# Mutating a nanobody against an OST-HTH/LOTUS domain protein

The target was an OST-HTH/LOTUS domain protein from the Rhizobium/Agrobacterium group, and the binder was a 116-residue nanobody.

Target sequence: MPQKSKIDKALISMLSKAVTATADEDGWVNLGAVGSHVAKQSPEFDSRNYGFARLSDLVEATGKFDIDRSGRTQKGVLIHLKTVPTTTKK

Starting nanobody: EVKLVESGGGLVQPGGSLRLSCAASGSLSIFQYIGWYRQTPGKQRDLVADISRSGNTIYGDSVKGRFTISRDNTKNTVYLQMNSLKPEDTAVYYCYGEDWSDTEYWGQGTQVTVSS

Predicted structure:
């Protein structure tokens, strides 16, 4: 069951900023780097507080990111910024 | 690469206590959770306990009330306090963590033997 009721603008903003801070030219970003960035900025952050065992599950539940769990780089889960326009807010 | 090294295993009588330590070679902050599994010969590894970054703990049913997991971020070490030990707690205990990218880290294991 998704727990979208706990996912708010503050969470999405924090994740997006972490992705932007760690993204390279490829567009695929190591989730480890994202998680480390979030942990530094928000010492209280814990995906379990949102009802998800893993950050990868939380990120997927936001609907704002593409997820690669194949392990193709052998560096764990990768995420990619979706090209979803931010202009959908009014 | 961060390595996990267990210590504190040994032989103890039923009803006794042991404290296991798992020292990480780097910051515990890379782990979304870290803890302990145990394995008896011929069986799969079973969750004993884990602790998330914010201190949320999960315990296996057979150890609840007897075992306590804790972490010390300044020493980059996780502890398992095992009280009221029983012969069925005899196993190799492995330190285990998953980083924020779901990469698994395992220690080499430490033997705990509960026998009179």
């Amino acid at each position: 069951m998704p727990q979208k009721s706990k996912i708010d603008k503050a969470l999405i903003s924090m994740l997006s900023k972490a992705v932007t801070a760690t993204a390279d030219e490829d567009g695929w970003v190591n989730l480890g780097a994202v998680g480390s960035h979030v942990a530094k900025q928000s010492p209280e952050f814990d995906s379990r507080n949102y009802g998800f065992a893993r950050l990868s599950d939380l990120v997927e539940a936001t609907g704002k990111f593409d997820i690669d769990r194949s392990g193709r780089t052998q560096k764990g889960v990768l995420i990619h910024l979706k090209t979803v326009p931010t202009t959908t807010k009014k | 690469e961060v390595k996990l090294v267990e210590s504190g295993g040994g032989l103890v009588q039923p009803g006794g206590s042991l404290r296991l330590s798992c020292a990480a070679s780097g910051s515990l902050s890379i782990f979304q959770y870290i803890g302990w599994y145990r394995q008896t010969p011929g069986k799969q590894r079973d969750l004993v306990a884990d602790i998330s970054r914010s201190g949320n703990t999960i315990y296996g049913d057979s150890v609840k009330g007897r075992f306590t997991i804790s972490r010390d971020n300044t020493k980059n070490t996780v502890y398992l306090q095992m009280n009221s030990l029983k012969p069925e707690d005899t196993a190799v205990y492995y330190c285990y963590g998953e980083d924020w990218s779901d990469t698994e880290y395992w220690g080499q294991g430490t033997q705990v033997t509960v026998s009179s």

The site spanned helices and loops, with a small-residue patch around target G32 and G35, a charged stretch including D46, R48 and R54, and a loop from K75 to V77. All three of the nanobody's binding loops (CDRs) reached it. Residues are numbered sequentially along each chain, without an antibody numbering scheme. Every structure here, and every gain, loss or tie, was computed rather than measured.

1. The first step combined W100Y and T103E in CDR3. Binder W100 had rested against target G32, G35, F45 and L55, while T103 only grazed target K75 and G76. The variant's predicted affinity rose above that of the start, making it the current lead. Y100 kept contact with target G35 and L55, and E103 settled against target K75 and G76, hydrogen-bonding to the latter's backbone. Better engagement of that loop may have helped, though neither mutation was tested alone.

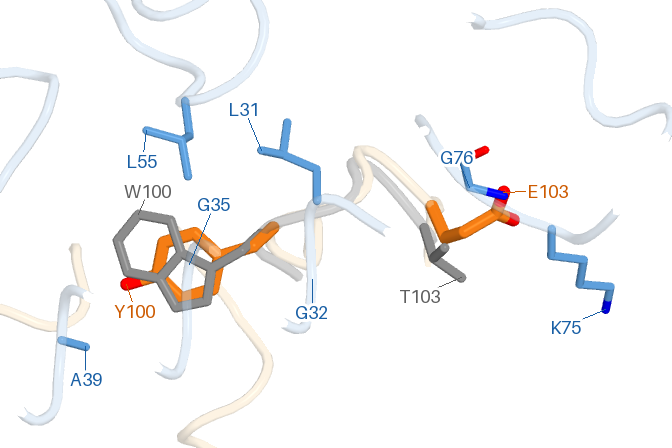
W100Y and T103E near target G35, L55, K75 and G76, with old side chains gray, new ones orange and target residues blue. Each close-up shows one of several predicted models, with close polar atoms joined by dashes; some don't hold up in repeat predictions, and the text doesn't count them.

2. S29L and Q32E changed CDR1. Binder S29 had no lasting target contact, whereas Q32 lay against target R54 and hydrogen-bonded to the backbone of L55. According to the prediction, the pair made the binder better at holding the target, and both were kept. L29 remained unengaged, while E32 retained the old contacts and added a hydrogen bond to target S47 and packing against L55. This suggested, without proving, that Q32E contributed more.

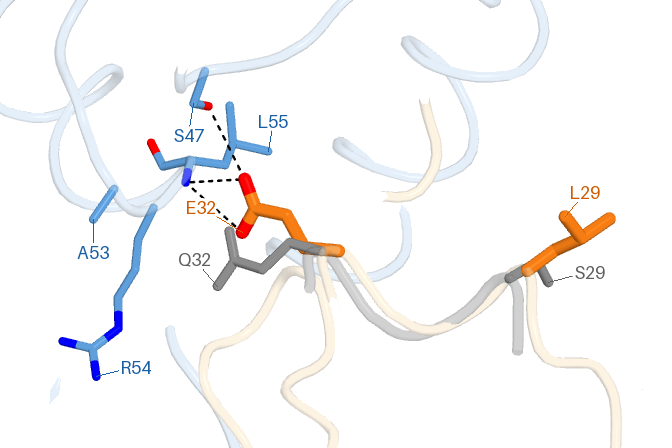
Q32E and S29L, with target S47, A53, R54 and L55.

3. Y100F and S101T came next. Binder Y100 now touched target G32, G35 and L55, and S101 sat against target L31 and G76, sharing a backbone hydrogen bond with V77. The computed result was a far worse binder, and the current lead stood. The variant could not be placed reliably on the target. Losing tyrosine's hydroxyl or crowding the loop with threonine's methyl group could have been responsible.

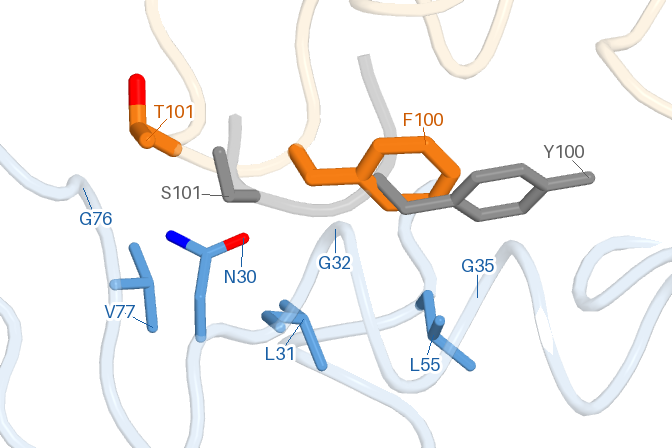
Y100F and S101T near target L31, G32, G35, L55 and V77.

4. Y33A removed a CDR1 ring that had leaned on target R48. In predicted binding, the variant was superior to the current lead and replaced it. A33 hardly reached the arginine, but binder S52 and N56 now nestled against it, although N56 lost its hydrogen bonds to target D46 and N49. The ring had perhaps kept CDR2 from closing around the arginine.

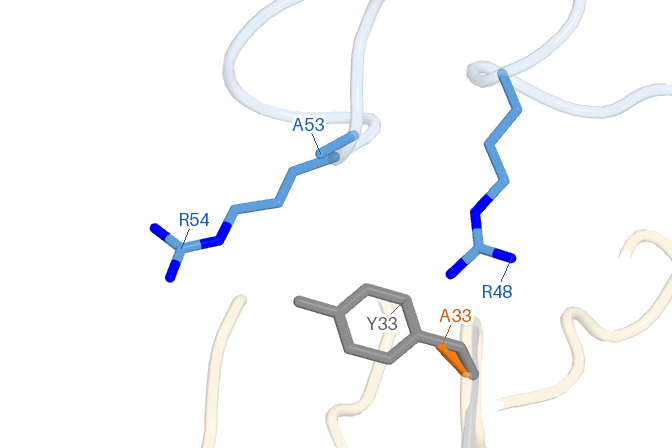
Y33A beside target R48, A53 and R54.

5. E98D and Y100K altered binder E98, which formed a salt bridge with target R54, and Y100, on the glycine patch. When introduced together, they severely impaired modelled binding and were discarded. No trustworthy pose emerged. Aspartate may have been too short for the bridge, and a flexible, charged lysine was probably a poor substitute for a flat ring.

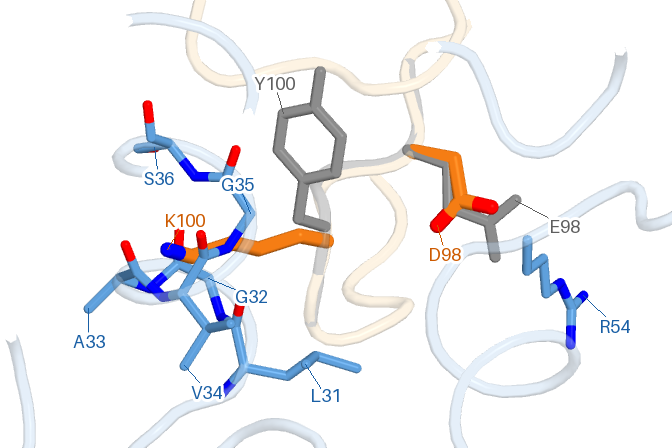
Y100K and E98D laid onto the earlier design's pose, near target G32, G35 and R54.

6. I58Y enlarged a binder residue touching target R48, and Y100H changed the ring over target G32, G35 and L55. The combination was predicted to be highly unfavorable for binding and was dropped. The model left its placement uncertain. Histidine may have covered the patch less well, or the added tyrosine may have crowded the arginine.

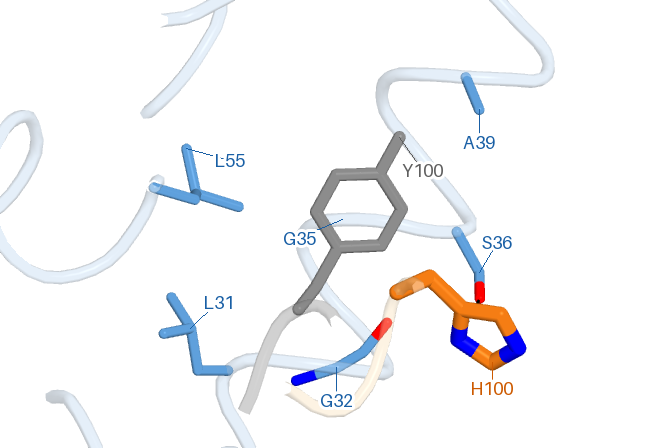
Y100H near target L31, G32, G35 and L55.

7. S52K replaced a CDR2 serine that hydrogen-bonded to target D46 and touched R48. Predicted affinity sank below that of the current lead, so the serine stayed. K52 formed a salt bridge with target D46 and a hydrogen bond to the backbone of A53, but brought its positive charge close to R48, and binder N56 lost its packing against that arginine. Repulsion and crowding plausibly outweighed the new bridge.

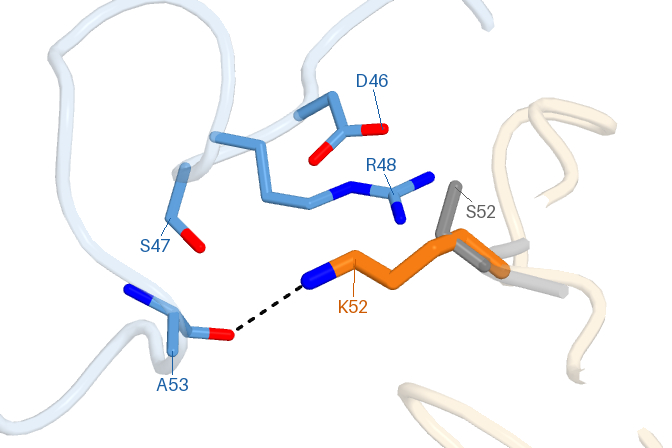
S52K among target D46, S47, R48 and A53.

8. E32H and Y100N exchanged binder E32, which contacted target S47, R54 and L55, and the tyrosine on the glycine patch. According to the prediction, the binder became much worse at holding the target, and neither mutation was retained. With no dependable pose, the cause remained open, but the variant lacked both an acid near a basic surface and a broad aromatic face.

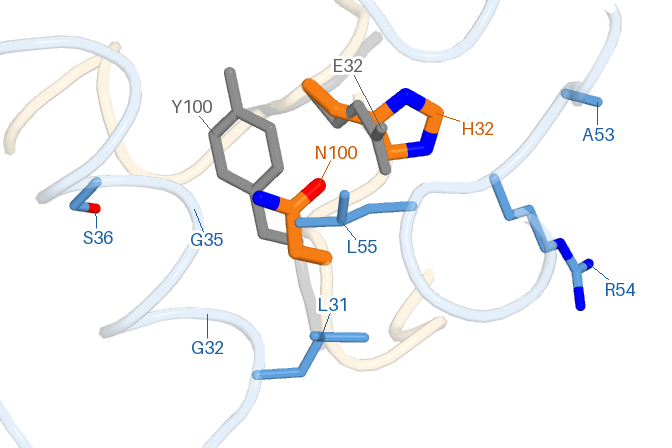
Y100N and E32H, with target G32, G35, R54 and L55.

9. S52K returned alongside T57Y. Binder S52 adjoined target D46 and R48, while T57 merely brushed R48. The prediction was a far worse binder, leaving the current lead unchanged. K52 again bridged to target D46 while approaching R48, and binder N56 lost both its packing and its backbone hydrogen bond to that arginine. Comparison with step 7 suggested an added cost from T57Y, which the tyrosine's own marginal contact did not explain.

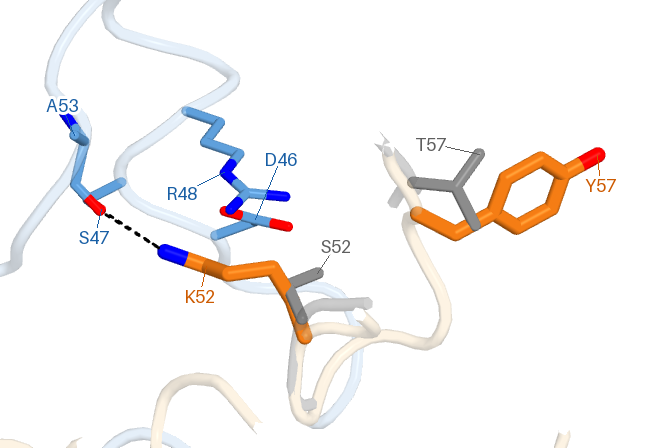
S52K and T57Y near target D46, S47, R48 and A53.

10. A33S and S52M changed binder A33, at the fringe of target R48, and S52, hydrogen-bonded to target D46. In expected binding, the variant was inferior to the current lead and was set aside. S33 remained peripheral, and M52 touched target D46 and R48 without the hydrogen bond. Binder N56 again lost its hold on the arginine. Because methionine is uncharged, bulk at binder position 52 seemed a problem in itself, although A33S may have contributed.

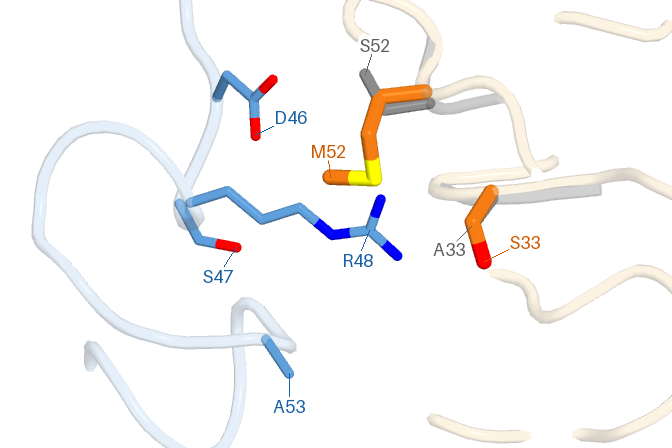
S52M and A33S near target D46, S47, R48 and A53.

11. D50I and N56L made two CDR2 residues hydrophobic. Binder D50 had formed a salt bridge with target R48, and N56 had lain against the same arginine, hydrogen-bonding through its backbone. Together the mutations sharply impaired computed binding and were rejected. No convincing complex was obtained, perhaps because the arginine had lost its countercharge and gained nonpolar neighbors.

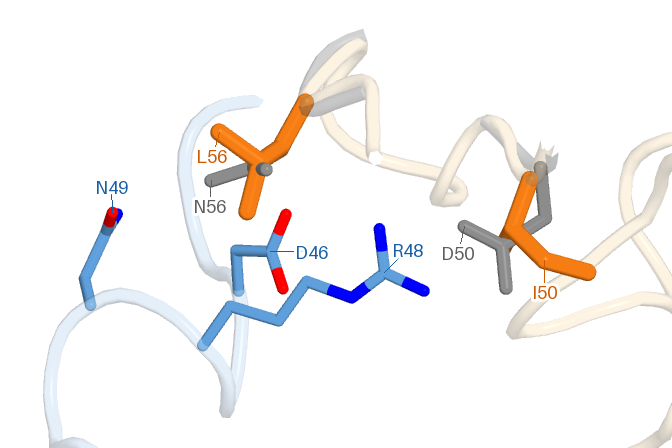
N56L and D50I laid onto the earlier design's pose, beside target D46, R48 and N49.

12. Y100W and S101N restored the original tryptophan over the glycine patch and enlarged the binder serine beside target L31, G76 and V77. The pair was modelled as strongly unfavorable for binding and was not kept. Its position on the target was unresolved. Tryptophan had fitted in the starting design, so the difficulty may have come from asparagine, or from enlarging two adjacent residues at once.

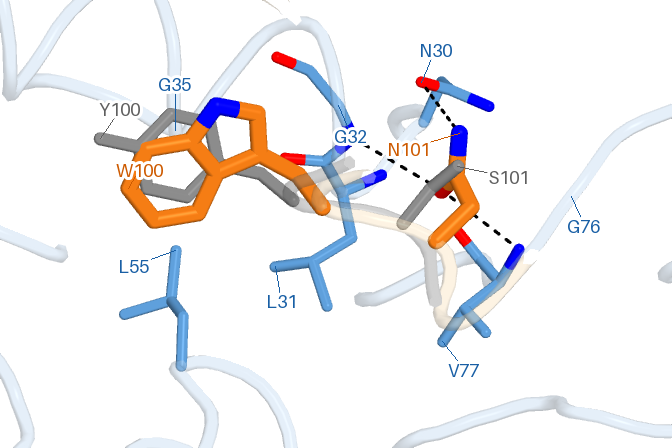
Y100W and S101N near target L31, G32, G35, L55 and V77.

13. T57Q and S101I changed binder T57, at the edge of target R48, and S101, backbone-bonded to target V77. Predicted affinity fell far below that of the current lead, which was retained. Again there was no reliable pose. As in step 3, a branched side chain at binder position 101 may have fitted badly, though T57Q could not be excluded.

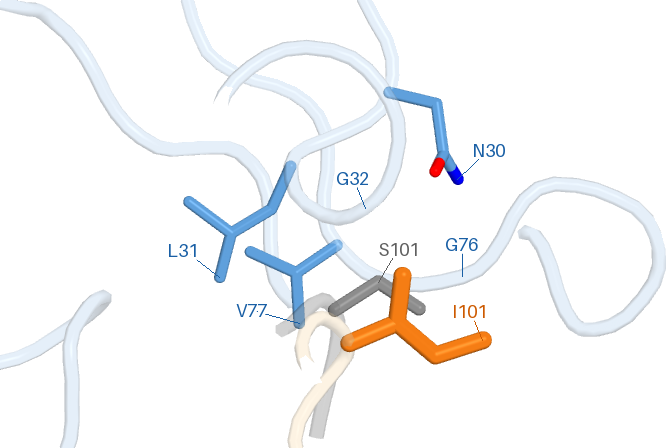
S101I near target N30, L31, G76 and V77.

14. T57E alone replaced the binder threonine that skimmed target R48. According to the prediction, the binder was about as good at holding the target as before, and the mutation was not adopted. E57 made no persistent contact. A nearby opposite charge apparently offered little when the side chains did not meet.

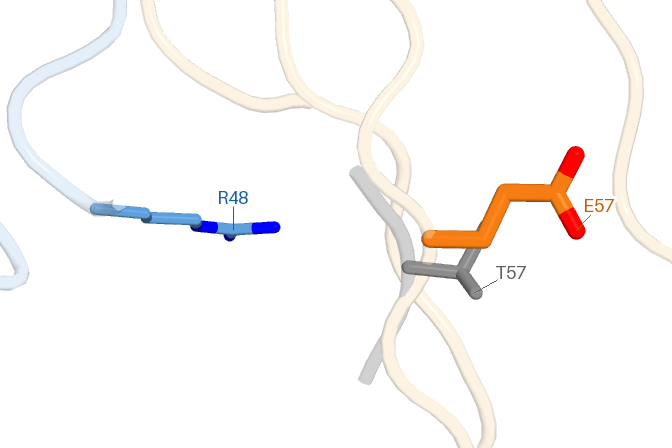
T57E and target R48.

15. S54A removed a binder hydroxyl bonded to target D46, and E98R reversed the charge of the salt-bridge partner of target R54. The model indicated a better binder, which became the current lead. Binder A54 lay against target E44 and D46, and binder N56 regained a hydrogen bond to D46 while losing packing against R48. R98 rested along target R54 and hydrogen-bonded to the backbone of target A53. Arginines can stack despite their like charges, and the backbone bond may have offset the repulsion.

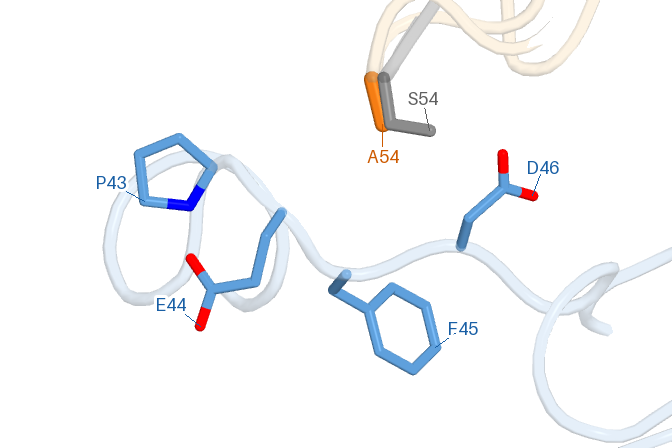
S54A beside target P43, E44, F45 and D46.

16. A54S reverted the binder alanine touching target E44 and D46. In predicted binding, the variant was on par with the current lead, so alanine remained. Serine recovered its hydrogen bond to target D46 but lost contact with E44. Since either residue served, the gain in step 15 most likely came from E98R.

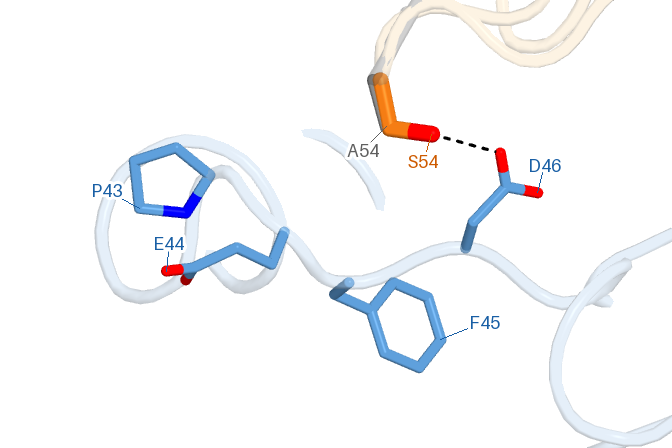
A54S beside target P43, E44, F45 and D46.

17. R98K and E103L changed two CDR3 residues that hydrogen-bonded to the target backbone, at A53 and G76 respectively. Their introduction impaired predicted binding, and both were discarded. K98 still lay near the like charge of target R54, and L103 still touched target K75 and G76, but both backbone bonds were gone. Packing alone seemed insufficient, although the cost could not be divided between the mutations.

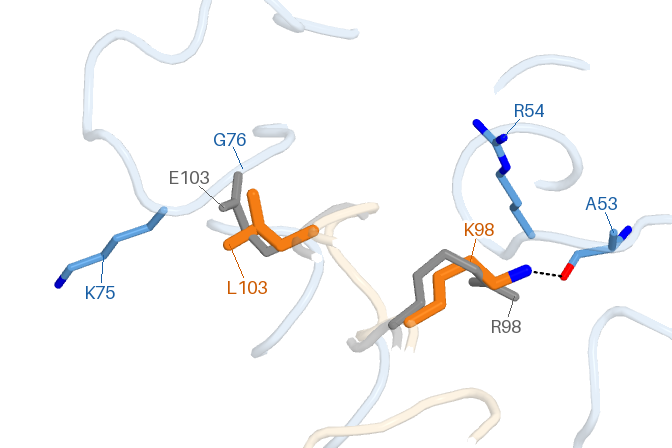
E103L and R98K, with target A53, R54, K75 and G76.

18. R53Y and S101N replaced binder R53, against target A39, and S101, beside target L31, G76 and V77. The pair was computed to be unfavorable for binding and was not carried forward. Y53 kept the contact with target A39, and N101 hydrogen-bonded to target N30 and the backbones of L31, G32 and V77. However, binder Y100, D102 and E103 each lost a contact, suggesting that the larger residue gained its bonds by displacing its neighbors.

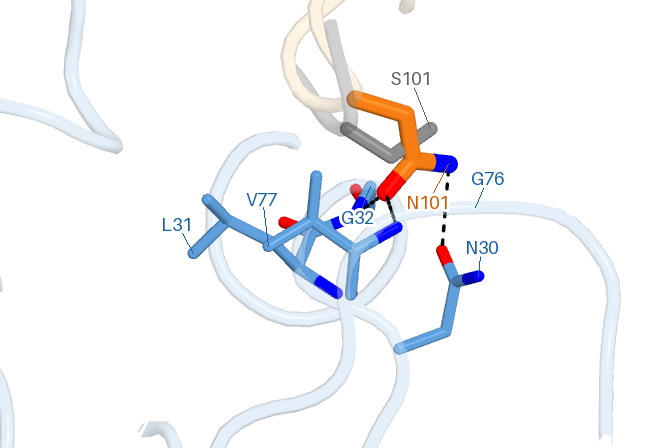
S101N among target N30, L31, G32, G76 and V77.

The best design was the one from step 15, carrying S29L, Q32E, Y33A, S54A, E98R, W100Y and T103E. It had a confidently modelled interface and was predicted to bind far better than the start.

Final nanobody: EVKLVESGGGLVQPGGSLRLSCAASGSLLIFEAIGWYRQTPGKQRDLVADISRAGNTIYGDSVKGRFTISRDNTKNTVYLQMNSLKPEDTAVYYCYGRDYSDEEYWGQGTQVTVSS

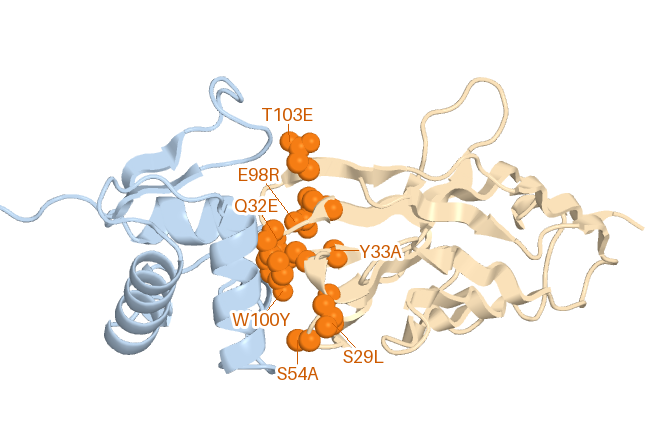
The final complex, with the target pale blue, the binder pale orange and side chains that differ from the start as orange spheres.

Around target D46 and R48, the predictions favored a compact, polar binder surface: D50 for the salt bridge, a small hydrogen-bonding S52, N56 and I58 alongside, and alanine rather than tyrosine at position 33. Binder position 54 accepted alanine or serine. Around target A53, R54 and L55, they favored binder E32, R98 and D102, the last forming a salt bridge with R54. They also favored binder Y100 over the target's glycine patch, with a small S101 and an acidic E103 engaging the backbone of the target's K75 to V77 loop.

The predictions argued against long side chains at binder position 52, tyrosine at 57, and hydrophobic replacement of D50 and N56 together. Every variant that replaced binder Y100 or enlarged S101 also fared worse, though always with a second mutation present. Overall, the modelled target favored side chains that reached its backbone without crowding neighboring contacts.